# Shaping a minibinder against L-carnitine dehydrogenase

A phenylalanine projects from a helix of *Pseudomonas* L-carnitine dehydrogenase, offering its aromatic ring beside a strand whose backbone is open to hydrogen bonding. This surface was the target for a minibinder of 67 residues. All structures and effects described here came from a structure prediction model, and real binding may differ.

Target sequence: MNNLLMTFETPIIEDWIDYNGHLRDAFYFLLFSYATDALMDKIGLDEKSRAISGHTLYTLEAHINYLLEAKLDDVVQVRTQLIDRDYKRLHIVHHLYRPEASQLLAASEQLLMNIDQRAGRSAPFAAQSEQQVNDLYNLHQGLARPEWCSRKIQIRK

Starting binder sequence: MRRGSFTIRFREIGEDQFEPEVKSTERVKEKLREAAEEFLEENGFREPLTPELLQRLLQYLFESERN

Co-folded model of the target and the binder:
Amino acid sequence: MNNLLMTFETPIIEDWIDYNGHLRDAFYFLLFSYATDALMDKIGLDEKSRAISGHTLYTLEAHINYLLEAKLDDVVQVRTQLIDRDYKRLHIVHHLYRPEASQLLAASEQLLMNIDQRAGRSAPFAAQSEQQVNDLYNLHQGLARPEWCSRKIQIRK
Amino acid sequence: MRRGSFTIRFREIGEDQFEPEVKSTERVKEKLREAAEEFLEENGFREPLTPELLQRLLQYLFESERN
Repeated sequence: MNNLLMTFETPIIEDWIDYNGHLRDAFYFLLFSYATDALMDKIGLDEKSRAISGHTLYTLEAHINYLLEAKLDDVVQVRTQLIDRDYKRLHIVHHLYRPEASQLLAASEQLLMNIDQRAGRSAPFAAQSEQQVNDLYNLHQGLARPEWCSRKIQIRK
Repeated sequence: MRRGSFTIRFREIGEDQFEPEVKSTERVKEKLREAAEEFLEENGFREPLTPELLQRLLQYLFESERN
């Protein structure tokens, strides 16, 4: 059963392709960054909540596996799995698919950290965010670990 | 069918203290890894990590790839 969050969907546009007609390597991160924004909206870090709490989410570690090229006008979709979390961090995997052909194009394993922007340092999730993160974790913890999830990125206890 | 990989990591070495690391396989353009390393050297890890730093890094990489 696909319980992963659908966090972004877009056609590949001309501004993102190189002279060979392929999505540029850096722009895979752009798509994943949009997906992270959507994740933030789902876990109590939407724009309004961030203005109230002063919190945001930083990317500390990102590993991307480039599997297949994306090309102009491909419709691609990001699906996000929460692998693990603690009181201030998330371990996630974003998957970039070409759904029409059931193809995985890339996967990015990331470690994200809650930041108090007013203090300029890490902080525990605010209570609302903590609850929504835990709800998402409960939804995802029974899922198989993704193939492209390394053992090098993790939340250390 | 893996065509390559790229890693950027702000490895935590103490409370809110981080050490940068950039790695790529040979099939990912070395230009991308070099650009990321150049950005990190210029901006250092003397600054707290911010969403703005990530956006600045991404913008820098985009501009580097535009030639």

At the start, the binder's first strand paired with the target's, with Gly4, Phe6, Ile8 and Phe10 making backbone hydrogen bonds to target Tyr66, Ile64, Ala62 and Leu60, respectively. The binder's second helix lay against target residues from Arg24 to Leu30. The target's projecting ring, Phe29, touched both elements, meeting binder Phe6 and Leu58.

Every mutation was made in the binder, and each trial was compared with the template, meaning the best design up to that point.

## Trial 1: Positions 58 and 66

Changing leucine 58 to isoleucine and arginine 66 to phenylalanine was predicted to improve binding greatly. Both positions lay in the second helix. Leu58 had touched target Phe29, whereas Ile58 also reached target Leu30. Arg66 had placed a positive charge near target Arg24, and Phe66 rested against that residue instead.

Broader nonpolar contact and relief of repulsion may both have helped, but their shares could not be separated. Although binder Asp16 lost a hydrogen bond to the backbone of target Ser122, both mutations entered the template.

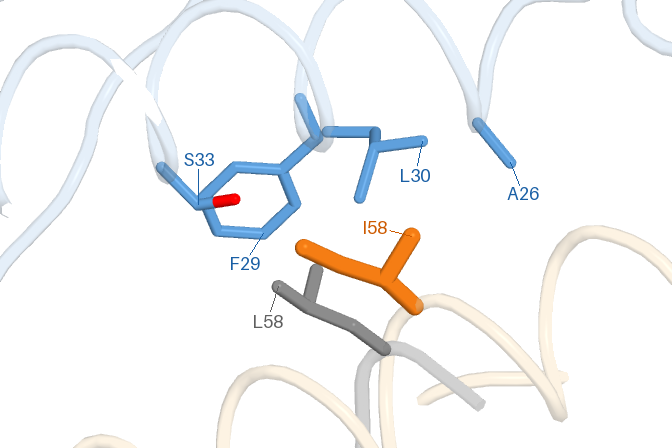
Leucine 58 to isoleucine near target Phe29 and Leu30, with the old side chain in gray, the new one in orange and target residues in blue. Each close-up shows one of several predicted models, with close polar atoms joined by dashes; some don't hold up in repeat predictions, and the text doesn't count them.

## Trial 2: Position 62

Mutating phenylalanine 62 to asparagine was predicted to impair binding severely. From the second helix, Phe62 had leaned against target Arg24 and Phe27. With Asn62, the binder could not be placed reliably, so there were no new contacts to interpret. A small polar amide was probably a poor partner for the target's aromatic ring. The template kept Phe62.

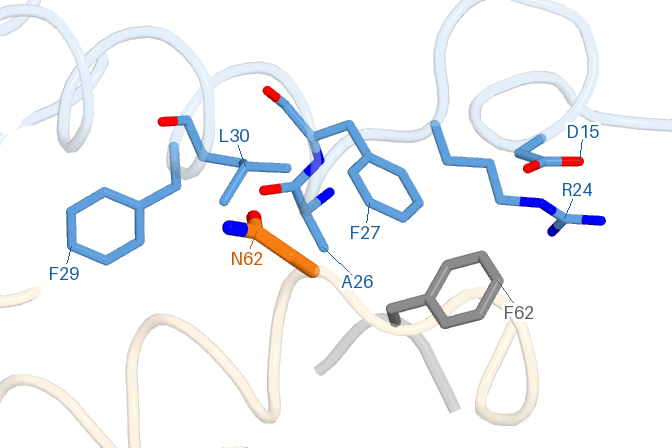
Phenylalanine 62 to asparagine, overlaid on the template's pose, with target Arg24, Ala26, Phe27 and Leu30.

## Trial 3: Position 57

The change of leucine 57 to valine was strongly disfavored by the calculation. Leu57, in the second helix, had only grazed target Phe29, yet the variant had no dependable position on the target. So slight a contact did not explain the result. Valine is shorter and less suited to helices, so it may have disturbed the binder's own fold. Leu57 stayed.

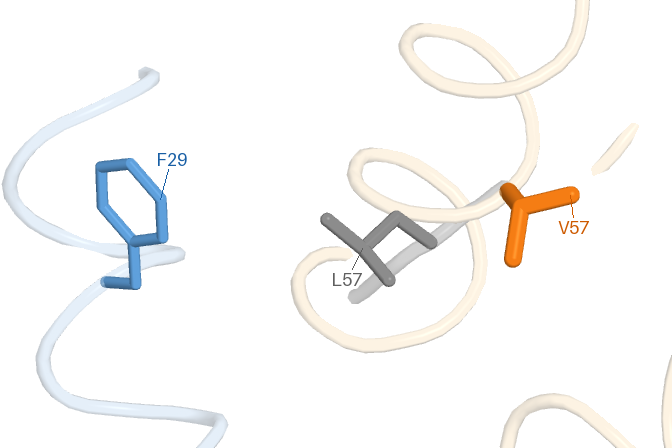
Leucine 57 to valine beside target Phe29.

## Trial 4: Positions 2 and 8

Together, arginine 2 to leucine and isoleucine 8 to alanine were predicted to destabilize the complex markedly. Arg2, in the opening loop, had just brushed target Tyr66. Ile8, in the first strand, had touched target Phe29 and bonded through its backbone to target Ala62.

The variant's placement was uncertain. Alanine can make the same backbone bond, so lost nonpolar bulk was a plausible cause, though neither mutation was tested alone. Neither was kept.

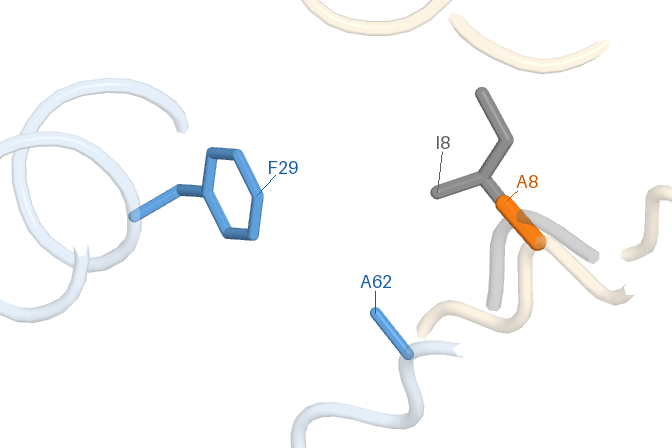
Isoleucine 8 to alanine with target Phe29 and Ala62.

## Trial 5: Position 62

With phenylalanine 62 changed to isoleucine, the design was predicted to bind better. Phe62 had contacted target Arg24 and Phe27, while Ile62 settled against target Phe27 and Leu30. Elsewhere, binder Leu32 and Glu65 gained contact with target Ala26, and binder Phe66 with target Phe27.

Set beside the asparagine result, this suggested that the position needed a nonpolar side chain, and that a compact one let its neighbors sit closer. Ile62 joined the template.

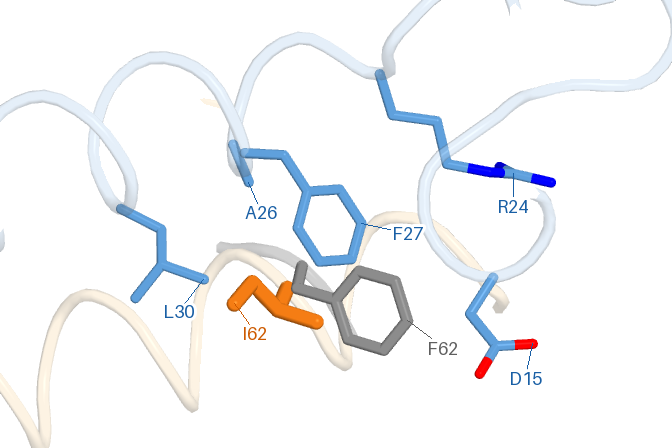
Phenylalanine 62 to isoleucine among target Arg24, Ala26, Phe27 and Leu30.

## Trial 6: Position 6

The calculation strongly disfavored phenylalanine 6 to histidine. Phe6 had served the first strand in two ways, bonding through its backbone to target Ile64 and laying its ring against target Phe29. No trustworthy arrangement emerged for the variant. Histidine is also aromatic, but it is smaller and more polar, so ring shape alone was apparently insufficient. The template was unchanged.

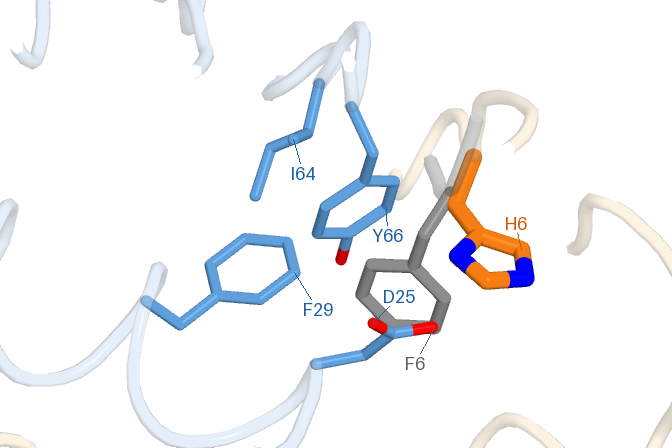
Phenylalanine 6 to histidine with target Asp25, Phe29, Ile64 and Tyr66.

## Trial 7: Position 58

Changing isoleucine 58 to tryptophan was predicted to impair binding greatly. Trp58 kept the contact with target Phe29 but gave up target Leu30. Binder Lys29, in the first helix, lost its salt bridge to target Asp25 and its contact with target Tyr66, ending up near the like charge of target Arg24.

Binder Val28 newly touched target Tyr66, and binder Ile62 reached target Ala26. The bulky ring seemed to have rearranged the interface at a net cost, and Ile58 remained.

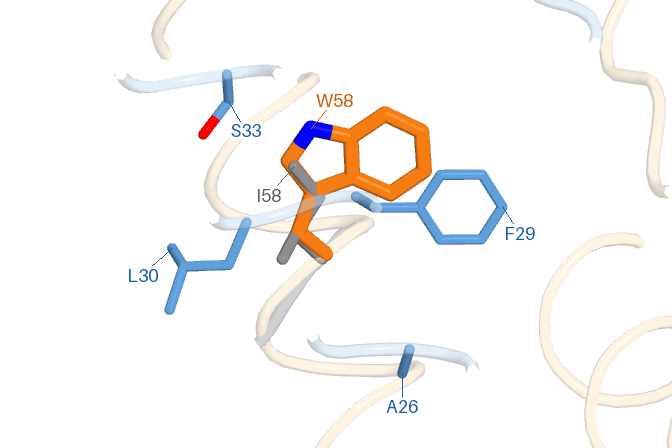
Isoleucine 58 to tryptophan near target Ala26, Phe29, Leu30 and Ser33.

## Trial 8: Positions 54 and 62

A variant combining leucine 54 to tyrosine with isoleucine 62 to asparagine was predicted to bind far worse. In the second helix, Tyr54 retained leucine's contact with target Phe29 and added target Ser33. Asn62 still touched target Phe27 but lost target Leu30. Binder Phe10 gained contact with target Leu60, while binder Glu65 lost its hydrogen bonds to the backbone of target Asp25 and Ala26.

Trial 2 made asparagine the likelier culprit, but the tyrosine's own effect remained unknown. Both mutations were dropped.

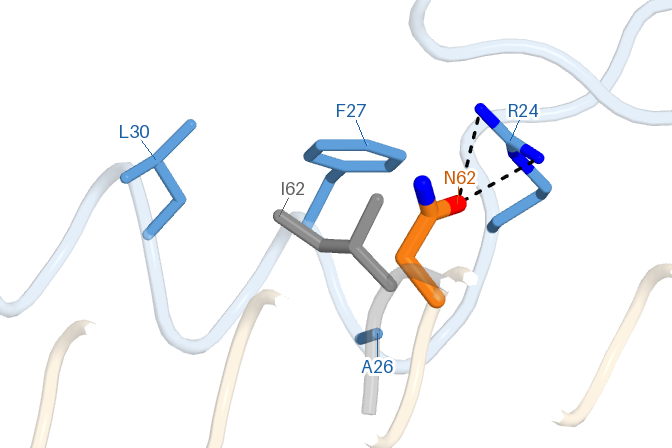
Isoleucine 62 to asparagine with target Arg24, Ala26, Phe27 and Leu30.

## Trial 9: Position 4

Mutating glycine 4 to asparagine was predicted to destabilize the complex. At the start of the first strand, both residues made the same backbone hydrogen bond to target Tyr66, so the contacts offered no explanation. Glycine's small size or backbone freedom may have mattered here. The template retained Gly4.

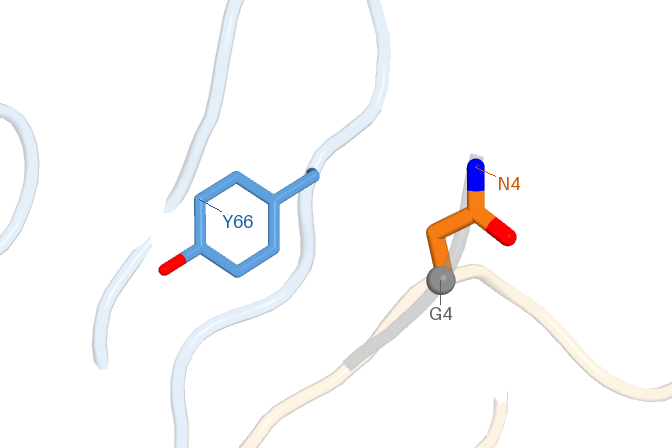
Glycine 4 to asparagine beside target Tyr66.

## Trial 10: Positions 8 and 57

The pairing of isoleucine 8 to glutamine with leucine 57 to valine was heavily disfavored by the calculation. In the template, Ile8 had bonded to the backbone of target Ala62, and Leu57 had lightly touched target Phe29. How the variant met the target was unresolved. Because Val57 alone had already caused a large setback, this trial said little about glutamine. Neither mutation was carried forward.

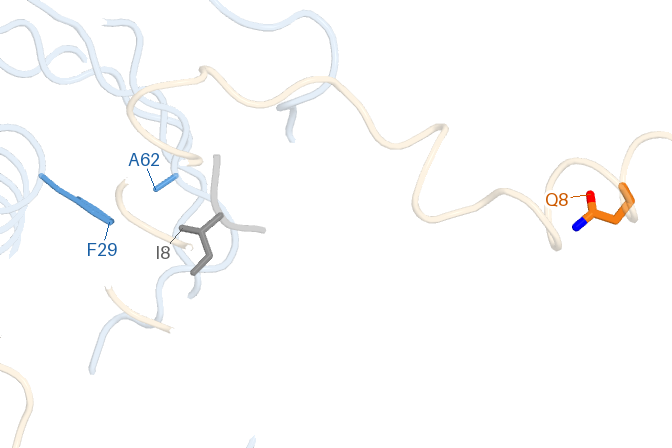
Isoleucine 8 to glutamine, superimposed on the template's pose, with target Phe29 and Ala62.

## Trial 11: Position 23

Changing lysine 23 to arginine was predicted to leave binding about the same. Lys23, in the second strand, had made no consistent contact with the target. Arg23 came near target Lys152, but the like charges carried no evident penalty, perhaps because flexible, solvated side chains can avoid each other. Lys23 stayed in the template.

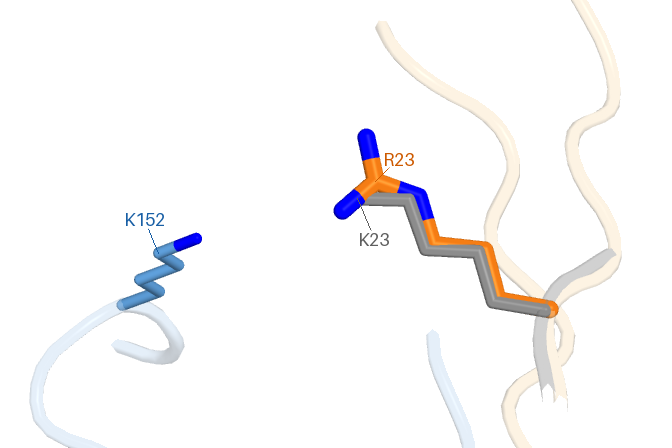
Lysine 23 to arginine near target Lys152.

## Trial 12: Position 61

The design carrying leucine 61 to serine was predicted to bind worse. Leu61 had rested against target Phe29 from the second helix, whereas Ser61 only skimmed target Ala26. Binder Glu65 also lost its hydrogen bond to the backbone of target Asp25. The small polar serine probably left the target's ring less well covered, and it was not adopted.

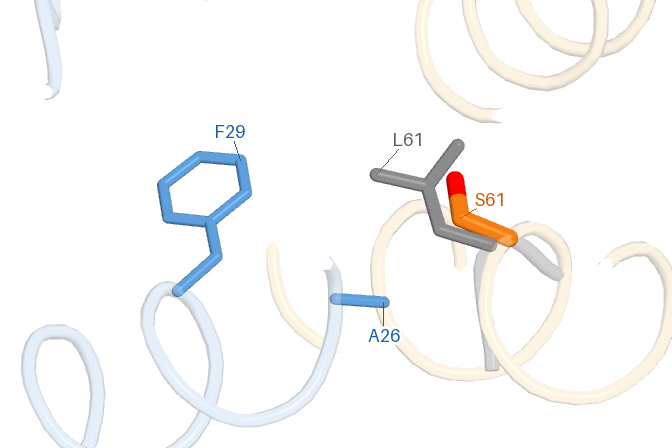
Leucine 61 to serine with target Ala26 and Phe29.

## Trial 13: Position 65

Switching glutamate 65 to arginine was predicted to impair binding. Near the end of the second helix, Glu65 had lain against target Arg24 and Ala26, with hydrogen bonds to Arg24 and to the backbone of target Asp25 and Ala26. Arg65 kept only a glancing contact with target Arg24, and binder Phe66 parted from target Phe27.

Arginine might have looked attractive beside the negative charge of target Asp25. However, a carboxylate can accept hydrogen bonds from backbone amides and arginine's side chain cannot, which probably mattered more. Glu65 was retained.

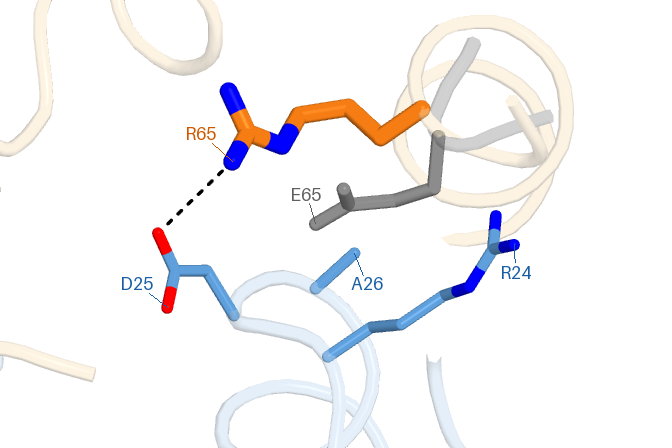
Glutamate 65 to arginine beside target Arg24, Asp25 and Ala26.

## Trial 14: Position 4

Mutating glycine 4 to valine was predicted to destabilize the complex severely. Val4 preserved the backbone bond to target Tyr66 and also pressed against that residue. Binder Phe18 gained contact with target Leu60, while binder Leu32 lost target Ala26.

These changes did not clearly account for so large a setback. Together with the asparagine result, they suggested that a side chain fitted poorly here, even when it added contact. Gly4 stayed.

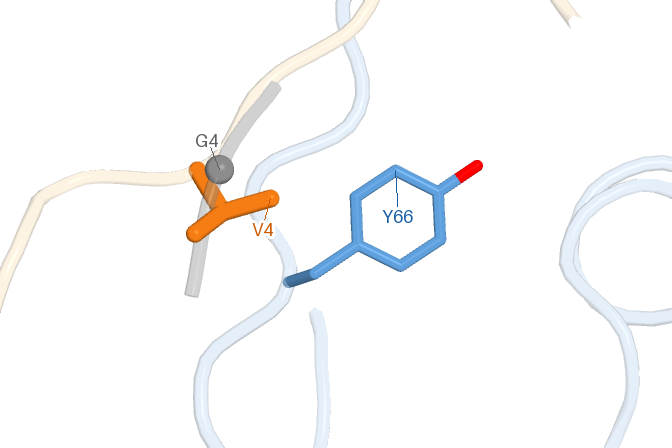
Glycine 4 to valine next to target Tyr66.

## Trial 15: Position 48

With proline 48 changed to leucine, the design was predicted to bind much worse. Pro48, in the loop before the second helix, had nestled against target Tyr58 and Leu60. Leu48 found no lasting contact, and the binder shifted on the target. The backbone bond from binder Leu49 to target Thr59 disappeared, as did the hydrogen bond from binder Gln55 to target Ser33.

Proline's rigid ring may have held the loop in a shape that supported these interactions. The template kept it.

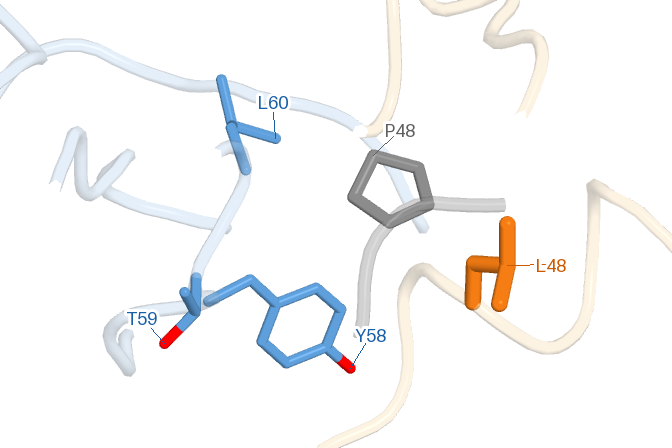
Proline 48 to leucine with target Tyr58, Thr59 and Leu60.

## Trial 16: Positions 8 and 32

The calculation strongly disfavored isoleucine 8 to arginine combined with leucine 32 to arginine. Ile8 had paired with target Ala62, and Leu32, in the first helix, had touched target Asp25 and Ala26. The variant could not be positioned with any certainty. Long charged side chains may have disrupted nonpolar packing, though either mutation could have been responsible. Both were discarded.

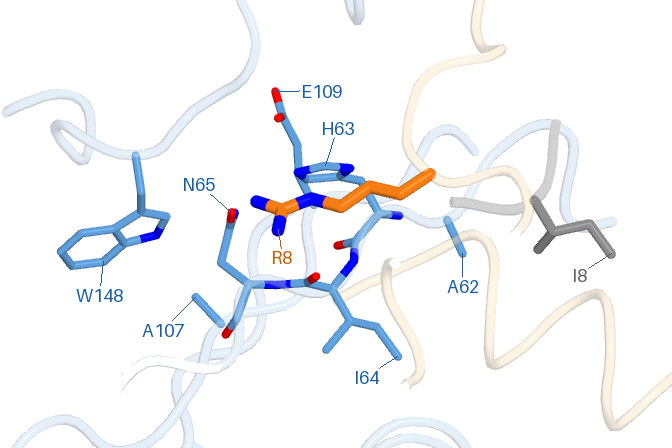
Isoleucine 8 to arginine, overlaid on the template's pose, with target residues including Ala62, His63 and Ile64.

## Trial 17: Position 50

Changing threonine 50 to serine was predicted to stabilize the complex. This loop residue touched target Tyr58 both before and after, so the contacts did not explain the gain. Serine keeps threonine's hydroxyl but lacks its methyl group, which may have eased the fit where the loop entered the second helix. Ser50 became part of the template.

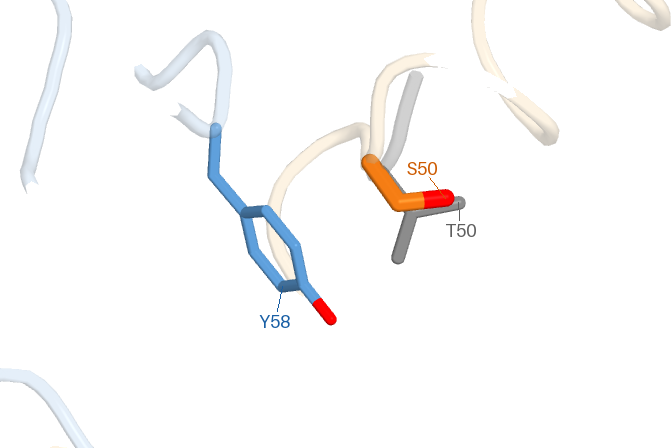
Threonine 50 to serine beside target Tyr58.

## Trial 18: Position 9

Mutating arginine 9 to methionine was predicted to impair binding sharply. From the first strand, Arg9 had lain along target Glu61 and formed a salt bridge with it. The variant yielded no reliable complex. Methionine offers length without charge, so the salt bridge may have helped to hold the paired strands in register. Arg9 remained.

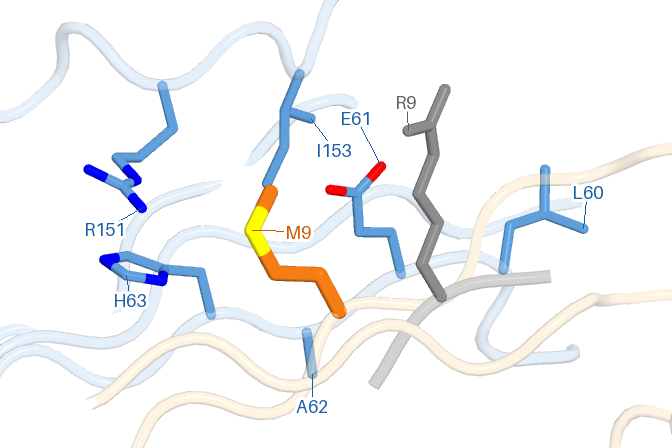
Arginine 9 to methionine, placed on the template's pose, with target residues including Leu60, Glu61 and His63.

## Trial 19: Position 6

The mutation of phenylalanine 6 to glutamine was predicted to destabilize the complex greatly. Phe6 had contacted target Phe29 and bonded to the backbone of target Ile64, whereas the variant's location was too uncertain to assign contacts. As with histidine, a more polar side chain seemed unable to replace the large nonpolar ring. The mutation was not kept.

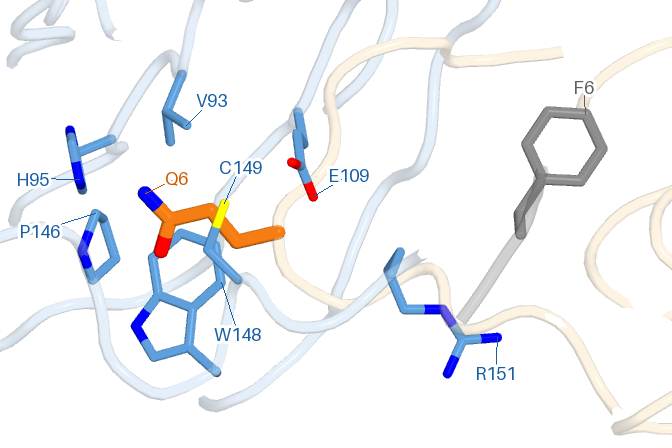
Phenylalanine 6 to glutamine, superimposed on the template's pose, with target residues including His95, Glu109 and Trp148.

## The resulting design

The best design overall was the template left by trial 17. It carried threonine 50 to serine, leucine 58 to isoleucine, phenylalanine 62 to isoleucine and arginine 66 to phenylalanine. It was predicted to bind far better than the starting design, and its interface was modelled with confidence.

Final binder sequence: MRRGSFTIRFREIGEDQFEPEVKSTERVKEKLREAAEEFLEENGFREPLSPELLQRLIQYLIESEFN

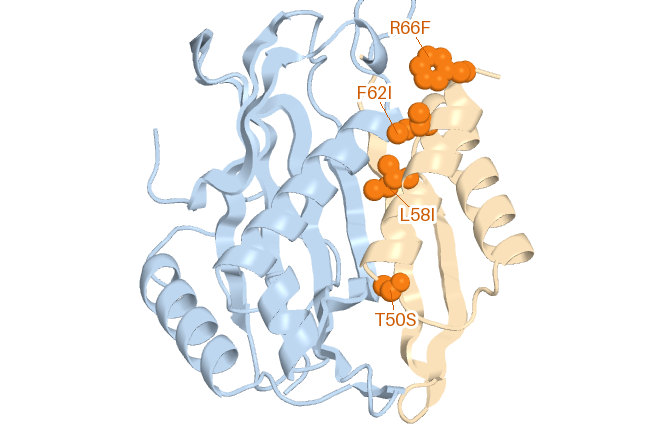
The whole final complex, with the target in pale blue, the binder in pale orange and the side chains that differ from the start as orange spheres.

## What this target wants from a binder

The predictions favored a strand paired with the target's backbone from Leu60 to Tyr66. Along that binder strand, they preferred glycine at position 4, a nonpolar ring at 6 against target Phe29, and a positive side chain at 9 opposite target Glu61. Isoleucine remained at 8, although its replacements were only tested alongside other mutations.

Over target Phe27, Phe29 and Leu30, the calculations favored medium-sized nonpolar side chains, supplied by binder Ile58, Leu61 and Ile62. At the end of that helix, they preferred Glu65 to accept hydrogen bonds from the target's backbone. Binder Phe66 covered target Arg24 and Phe27, though its benefit was never separated from that of Ile58. Beside target Tyr58, the favored binder loop held a rigid Pro48 and a small Ser50.

The predictions argued against polar replacements at binder positions 6, 61 and 62, tryptophan's bulk at 58, added side chains at 4, loss of charge at 9 and charge reversal at 65. They also favored keeping Pro48 over leucine, and Leu57 over valine despite its slight contact, possibly because both residues supported the shape that the binder presented to the target.